The target was a bacterial chorismate mutase domain-containing protein.

Target sequence: MMLSTLRDQIDRINRELVGLLGKRLEIAREIARLKKEHRLPILDSERESAIFEEIKCLAIEHQLSSPIVEEIFQIVLDYTKIEMGAI

Starting binder sequence: SRAERRRRRRAALLFLPLAERRLTRAFRRFGREEDPRERQEAAALFGFVLFIIAAFFSEFEASDDPENAEVRRAYRRFRRRIRARFREYFGQ

Structure prediction before any mutation:
């Protein structure tokens, strides 16, 4: 396997990752619009807990450090909560 | 819309100090790991966090809009500081 082929694979994965982050953000924005329309609170502590329980299991399944993967998703959740106006 | 763009700029500015505090705490916690392999795994995963944040700010970095200049400057200061802290705890 050539070094250039591995670099191409990393580049493809990076593009997919950015695309998934963008799509996740678009969905979060749509959820925020629906919650405002229905006068629901944007923060949902039960939903957030469920997200972290699933992420912990996924990290273990993929042999990744679950405390670190949880820190990663906390950053993602912080960004989306602030953008949704939940502060 | 103009209101939506203003809201996104404000959100971006509010996010950066929160991210810096959280990452600094995480670097200190996981940079104390004595096992070199575990420290290297932490460094790799937190390098990925910096990639994620760069993706969040990519639209502001690509923009010529002068209204985005404050966000671009704030992100560049954040990036410089957080990279220095990353090297402090995981570097060399």
């Amino acid at each position: 396997m050539m070094l250039s082929t591995l670099r191409d694979q990393i580049d493809r994965i990076n593009r997919e990752l950015v695309g998934l982050l963008g799509k996740r953000l678009e969905i979060a924005r749509e959820i925020a619009r629906l919650k405002k329309e229905h006068r629901l609170p944007i923060l949902d502590s039960e939903r957030e807990s469920a997200i972290f329980e699933e992420i912990k299991c996924l990290a273990i399944e993929h042999q990744l450090s679950s405390p670190i993967v949880e820190e990663i998703f906390q950053i993602v959740l912080d960004y989306t909560k602030i953008e949704m106006g939940a502060i | 819309s103009r209101a939506e763009r203003r809201r996104r700029r404000r959100a971006a500015l509010l996010f950066l100090p929160l991210a810096e505090r959280r990452l600094t705490r995480a670097f200190r916690r996981f940079g104390r790991e004595e096992d070199p392999r575990e420290r290297q795994e932490a460094a790799a995963l937190f390098g990925f966090v910096l990639f994620i944040i760069a993706a969040f700010f990519s639209e502001f970095e690509a923009s010529d809009d002068p209204e985005n200049a404050e966000v671009r400057r704030a992100y560049r200061r954040f990036r410089r500081r957080i990279r220095a802290r990353f090297r402090e705890y995981f570097g060399q």

All structures and effects of mutations were inferred from computational predictions, and none was measured.

The first mutant was Arg8Glu/Ala55Leu. Binder Arg8 lay against the like-charged target Arg29, and Ala55 against target Val18. Predicted affinity was maintained, and the starting design remained the current lead. Glu8 made no stable contact and Leu55 only grazed target Asn14 and Val18, so any relief of repulsion may have been offset by lost packing.

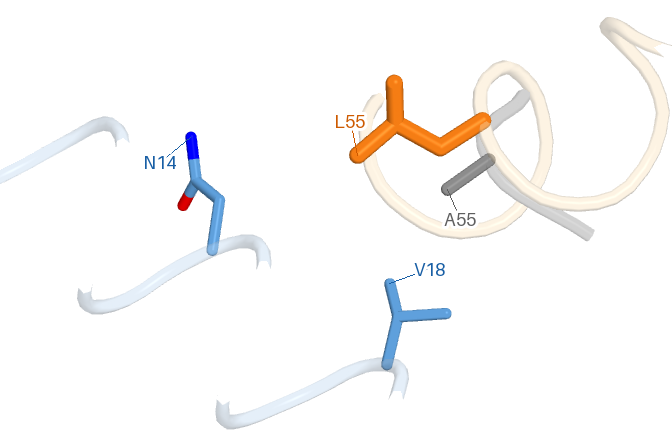
Ala55Leu near target Asn14 and Val18 (blue), with the old side chain (gray) overlaid on the pose of the new (orange). Throughout, dashed lines are the polar contacts of just the one model drawn; some don't hold up in repeat predictions, and the text doesn't count them.

In Leu18Val/Ala44Ser, Leu18 had touched target Asp78, while Ala44 had no steady partner. Predicted engagement was enhanced, and this became the current lead. Val18 packed against target Ile82, plausibly a better hydrophobic match, and Ser44 stayed free. Binder Arg22 gained a salt bridge to target Glu71, while binder Leu14 left Ile82. Neither mutation was tested alone.

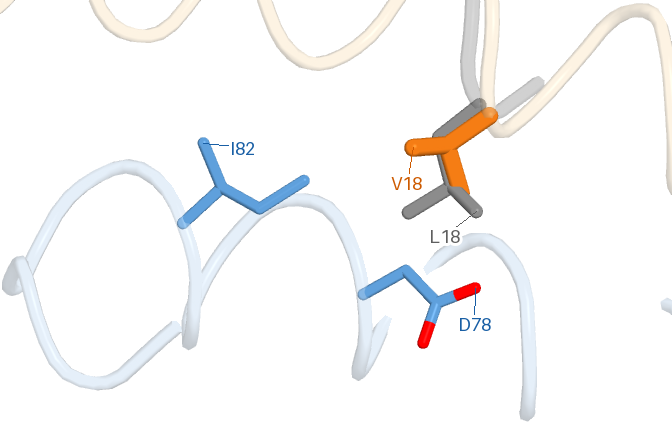
Leu18Val with target Asp78 and Ile82.

Glu38Leu/Phe57Met replaced a glutamate without target contacts and a phenylalanine that brushed target Tyr79. The pair was neutral for predicted binding and was not kept. Both new residues remained similarly peripheral, which probably explained the tolerance.

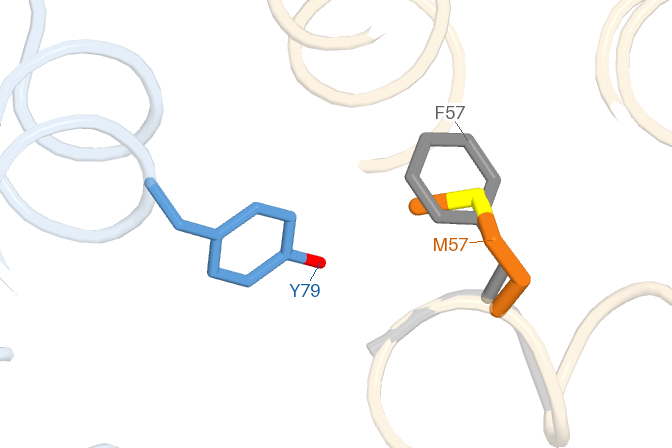
Phe57Met with target Tyr79.

Phe15His/Glu41Pro altered a ring lying across target Ile75, Asp78, Tyr79 and Ile82, and a glutamate hydrogen-bonded to the backbone of target Ser65. Predicted affinity fell sharply, and no reliable pose emerged. Histidine may have been too polar for this patch, or proline may have disrupted the binder's second helix.

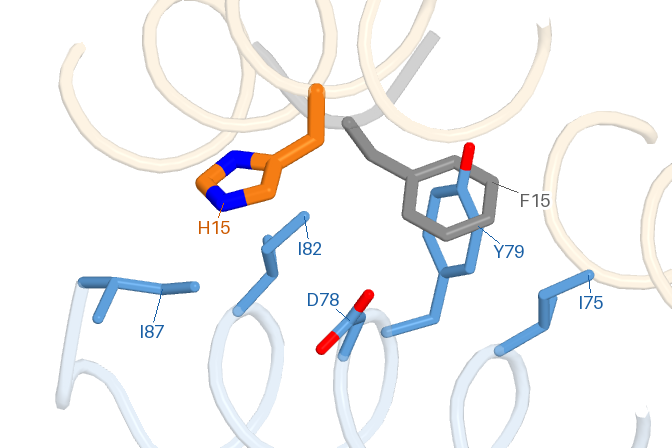
Phe15His with target Ile75, Asp78, Tyr79 and Ile82.

Before Arg7Lys/Phe51Trp, Arg7 hydrogen-bonded to the backbone of target Glu83, and Phe51 covered target Asn14, Leu17 and Val18. Modelled engagement was impaired. Lys7 lost the hydrogen bond and Trp51 lost Leu17; the shorter reach of lysine or a poorer fit of the larger ring could have been responsible.

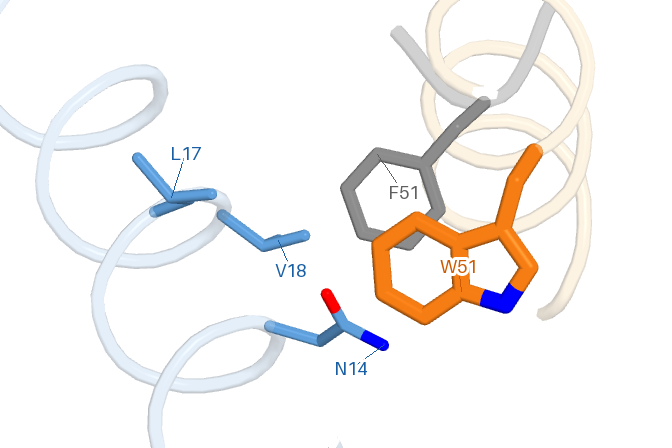
Phe51Trp with target Asn14, Leu17 and Val18.

Phe15Gln/Glu41Tyr/Phe56Trp changed the ring spanning target Ile75 to Ile82, the partner of target Ser65, and a ring resting on target Val76 and Tyr79. It was a major setback for predicted binding. The binder could not be placed with confidence, so no contacts explained the result, although losing the hydrophobic ring at position 15 was one candidate.

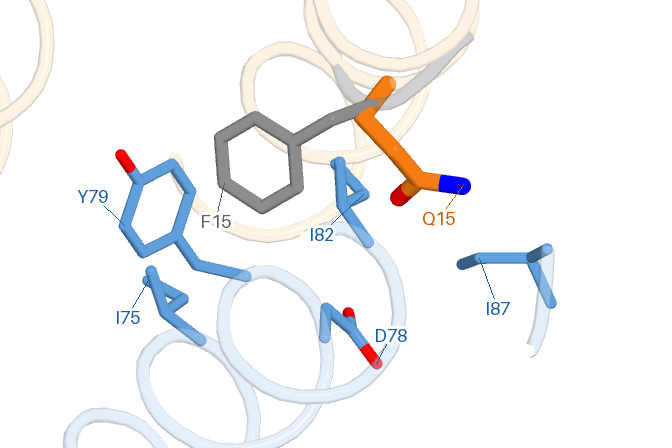
Phe15Gln with target Ile75, Asp78, Tyr79 and Ile82.

In Phe30Val/Val49Trp/Phe56Met, Phe30 had contacted target Pro67 and Ile68, Val49 target Ile72 and Ile75, and Phe56 target Val76 and Tyr79. Predicted affinity worsened greatly. Val30 lost both partners, Trp49 kept only Ile72, and Met56 exchanged Val76 for target Leu21. Binder Ile52 also left Val76, suggesting broadly disturbed hydrophobic packing.

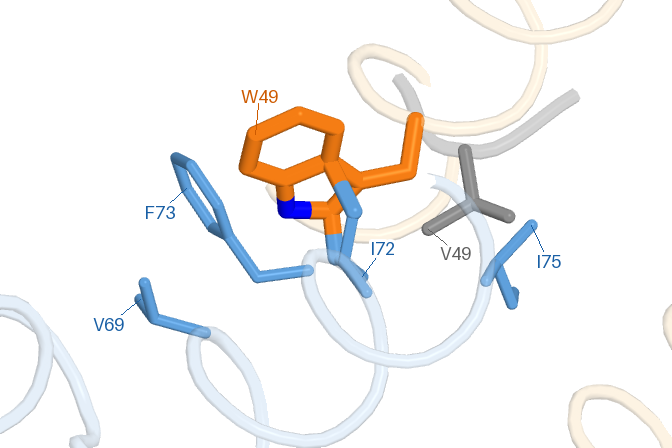
Val49Trp with target Val69, Ile72, Phe73 and Ile75.

Glu4Asp/Arg8His/Ala42Val replaced a free glutamate, the arginine against target Arg29 and Glu83, and an alanine grazing target Ile68. Engagement was predicted to weaken. His8 hydrogen-bonded to Glu83, while Asp4 and Val42 had no steady partners. Loss of the salt bridge between binder Arg22 and target Glu71 may have outweighed the new bond.

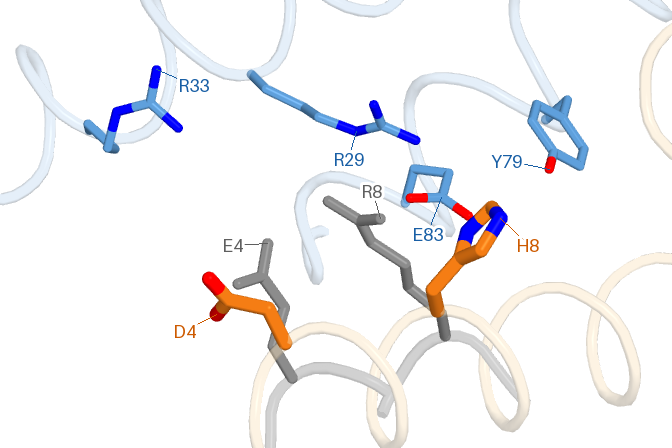
Arg8His and Glu4Asp with target Arg29, Arg33, Tyr79 and Glu83.

Phe15Tyr/Phe60Met changed two rings near target Tyr79, the first well packed and the second marginal. The change was neutral for modelled binding and was not retained. Met60 made no lasting contact. Tyr15 hydrogen-bonded to the backbone of target Ile75 and still covered target Asp78, Tyr79 and Ile82, apparently preserving the ring's role.

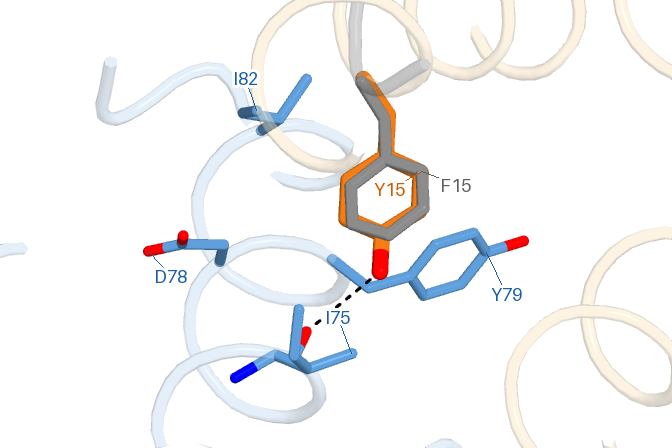
Phe15Tyr with target Ile75, Asp78, Tyr79 and Ile82.

Glu38Leu/Val49Ala altered the unengaged Glu38 and the valine against target Ile72 and Ile75. Predicted affinity improved, making this the current lead. Leu38 had no steady partner, and Ala49 only skimmed the isoleucines. Since Glu38Leu had appeared in a neutral mutant, Val49Ala was the likelier cause, perhaps by easing crowding, though no new contact explained the gain.

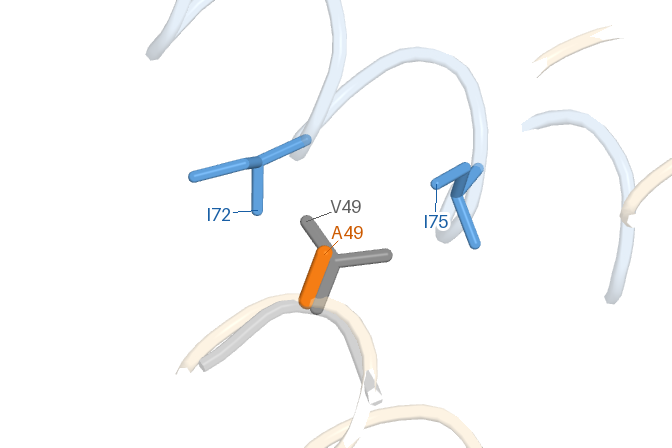
Val49Ala with target Ile72 and Ile75.

In Arg8Phe/Ala26Tyr, Arg8 had rested on target Arg29 and Glu83, and Ala26 had just reached target Glu71. Computed engagement was impaired. Phe8 kept both partners. Tyr26 packed against target Ile68 and Glu71 while binder Phe46 lost both, suggesting that the new ring displaced an existing one.

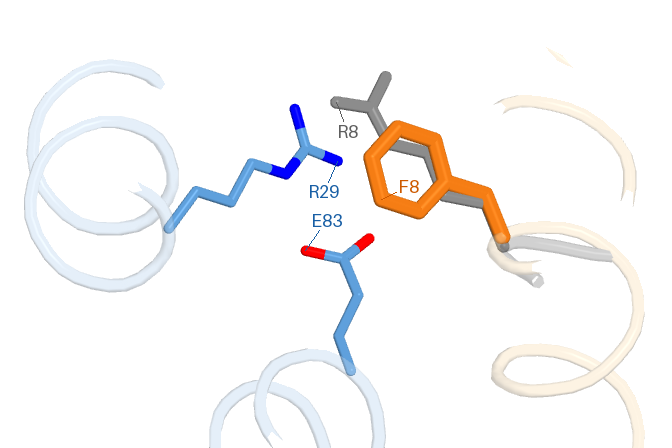
Arg8Phe with target Arg29 and Glu83.

Arg22Glu/Phe56Met replaced the arginine salt-bridged to target Glu71 and Asp78, and the ring on target Val76 and Tyr79. This was a large setback for predicted binding. Glu22 lost both bridges and sat near Asp78, probably repelling it. As in the earlier Met56 mutant, binder positions 52 and 56 both lost Val76, so either mutation could have contributed.

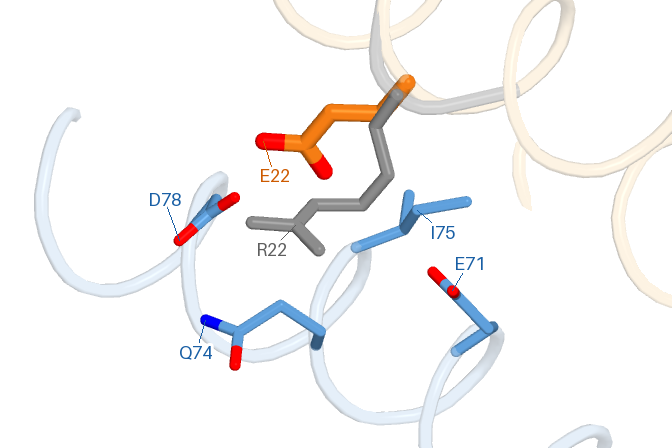
Arg22Glu with target Glu71, Gln74, Ile75 and Asp78.

Arg8Gln/Leu45Tyr/Ile53His changed the arginine beside target Arg29 and Glu83, a leucine on target Ile68 and Ile72, and an isoleucine on target Ile75. Predicted affinity dropped steeply, leaving no dependable pose. Polar rings may have suited this aliphatic surface poorly.

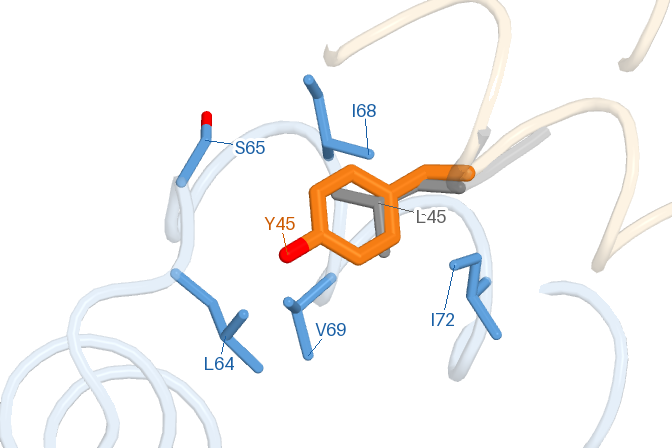
Leu45Tyr with target Leu64, Ser65, Ile68, Val69 and Ile72.

Before Ser1Gly/Phe30Tyr/Phe57Met, Ser1 was free, Phe30 contacted target Pro67 and Ile68, and Phe57 brushed target Tyr79. Modelled engagement was enhanced, and all three mutations entered the current lead. Gly1 stayed free, Tyr30 kept only Ile68, and Met57 packed against Tyr79. That closer packing may have helped, but Phe57Met had earlier been part of a neutral mutant, and the credit could not be assigned.

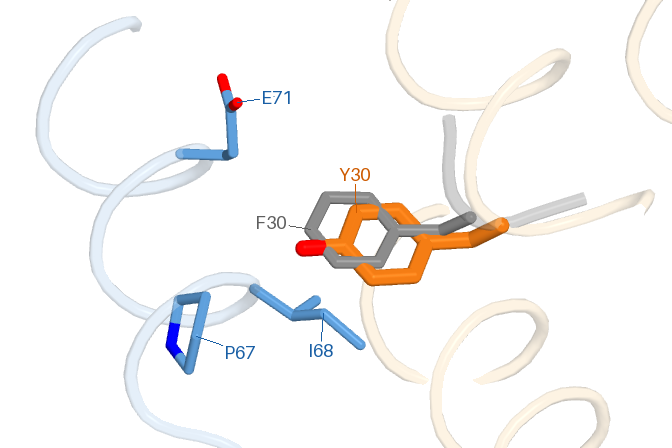
Phe30Tyr with target Pro67, Ile68 and Glu71.

Arg8Asp/Ile52Val reversed the charge beside target Arg29 and Glu83 and shortened a side chain on target Leu21 and Val76. It was a severe setback for computed binding. Asp8 lay near the like-charged Glu83, and Val52 no longer reached Val76. Repulsion and lost packing were both plausible causes, though an earlier mutant had tolerated glutamate at position 8.

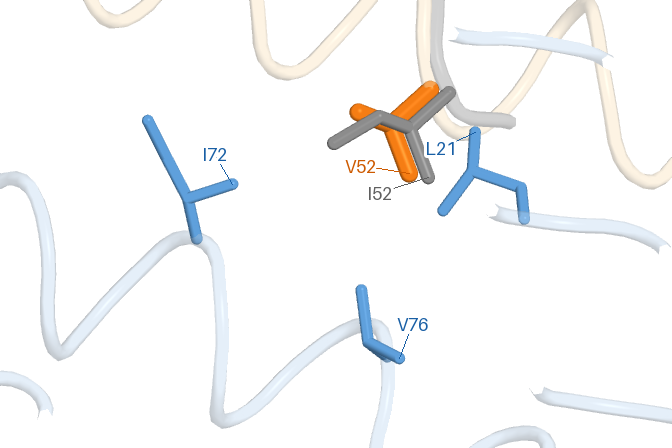
Ile52Val with target Leu21, Ile72 and Val76.

Gln40Ala/Ala54Gly involved two residues without steady target contacts. Predicted affinity was essentially unchanged, and the current lead stood. The replacements likewise had no partners, the likely reason for the indifference.

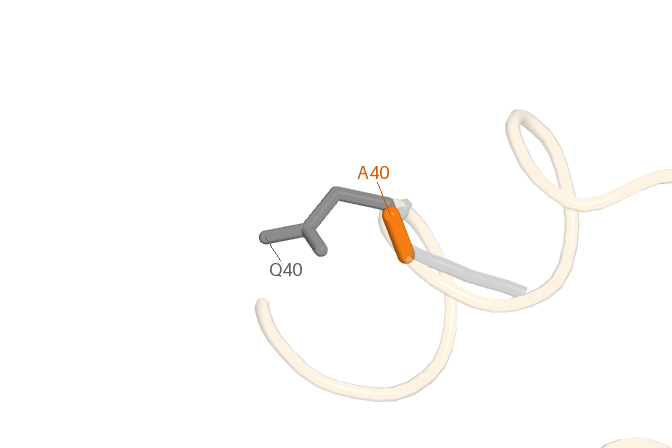
Gln40Ala, with no target residue near enough to draw.

Ala26Lys/Ala62Gln replaced two alanines that made no stable target contact in the current lead. Engagement was predicted to decline. Gln62 stayed free and Lys26 formed a salt bridge with target Glu71, so the contacts did not explain the loss.

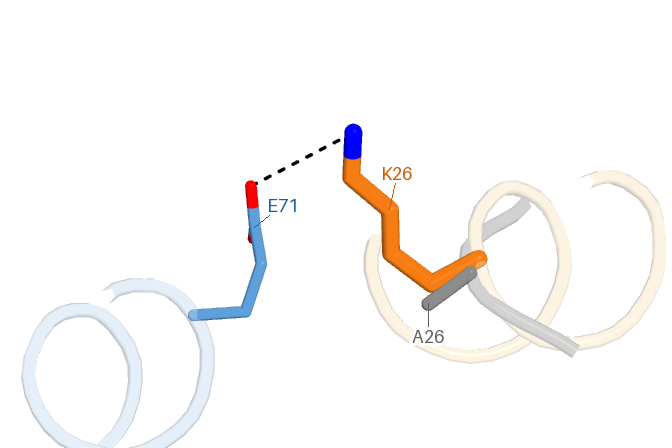
Ala26Lys with target Glu71.

In Tyr30Met/Leu45Met/Phe48Trp, Tyr30 had contacted target Ile68, Leu45 target Ile68 and Ile72, and Phe48 target Leu17 and Ile72. The combination set predicted binding back greatly. Trp48 kept its partners, but Met30 only grazed Ile68 and Met45 lost Ile72. Binder Phe46 lost its packing and binder Glu41 its bond to target Ser65, suggesting that this end of the interface had loosened.

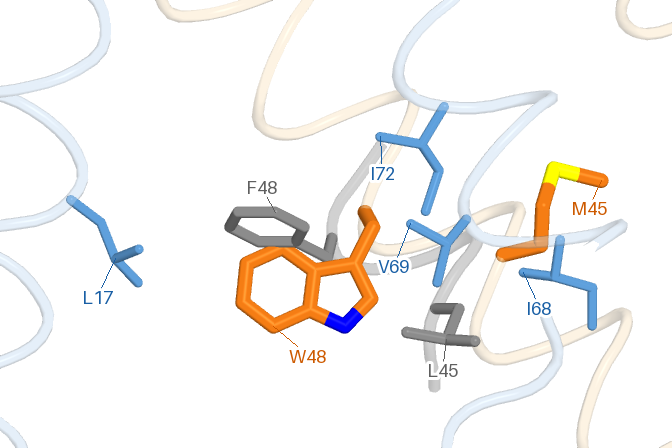
Leu45Met and Phe48Trp with target Leu17, Ile68, Val69 and Ile72.

Arg8Met/Ala42Ile/Phe46Val changed the arginine on target Arg29 and Glu83, an alanine near target Ile68, and a ring on target Ile68 and Glu71. Predicted affinity was much worse. Met8 kept only Arg29, and neither Ile42 nor Val46 engaged the target. Binder Arg22 lost its Glu71 bridge and, with binder Leu23, left target Ile75, possibly because removing the ring shifted its neighbours.

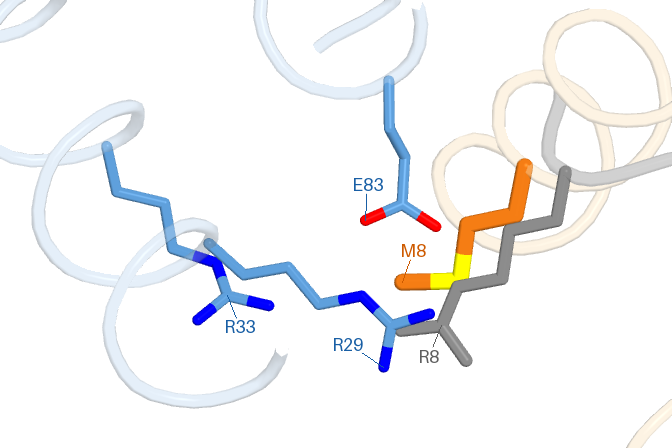
Arg8Met with target Arg29, Arg33 and Glu83.

The best design carried Ser1Gly/Leu18Val/Phe30Tyr/Glu38Leu/Ala44Ser/Val49Ala/Phe57Met. It was predicted to bind far better than the starting design, with a confidently modelled interface.

Final binder sequence: GRAERRRRRRAALLFLPVAERRLTRAFRRYGREEDPRLRQEAASLFGFALFIIAAFMSEFEASDDPENAEVRRAYRRFRRRIRARFREYFGQ

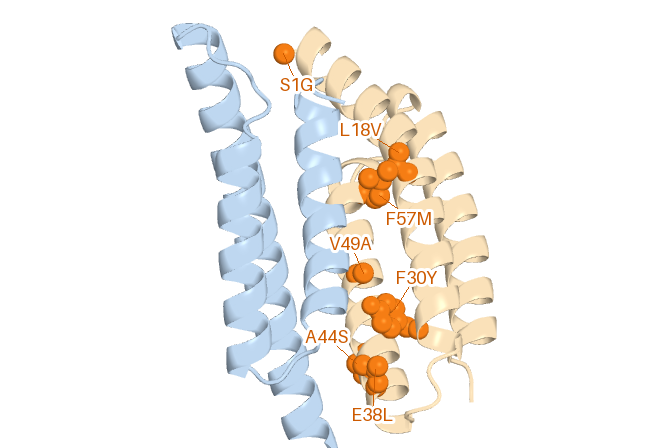
The final complex, with the target pale blue, the binder pale orange and the side chains that differ from the start as orange spheres.

Overall, the predictions favored two binder helices presenting a closely fitted hydrophobic face. On the first, position 15 suited phenylalanine or tyrosine against target Tyr79 and Ile82, position 18 valine beside Ile82, and position 30 an aromatic ring on target Ile68. On the second, Leu45, Phe46 and Phe48 covered target Ile68 and Ile72, Phe51 met target Asn14 and Val18, and Ile52, Ile53, Phe56 and Met57 covered target Leu21, Ile75, Val76 and Tyr79. A small residue appeared preferable at position 49. The favored polar anchors were binder Arg22, bridging target Glu71 and Asp78, and binder Arg7 and Glu41, bonding to the target backbone at Glu83 and Ser65.

The predictions disfavored mutants with an acid at position 22, shorter side chains at 46 or 52, long or bulky ones at 26 or 49, methionine at 56, histidine or glutamine at 15, or polar rings at 45 and 53. Because every mutant combined several mutations, these preferences for single positions remained inferences.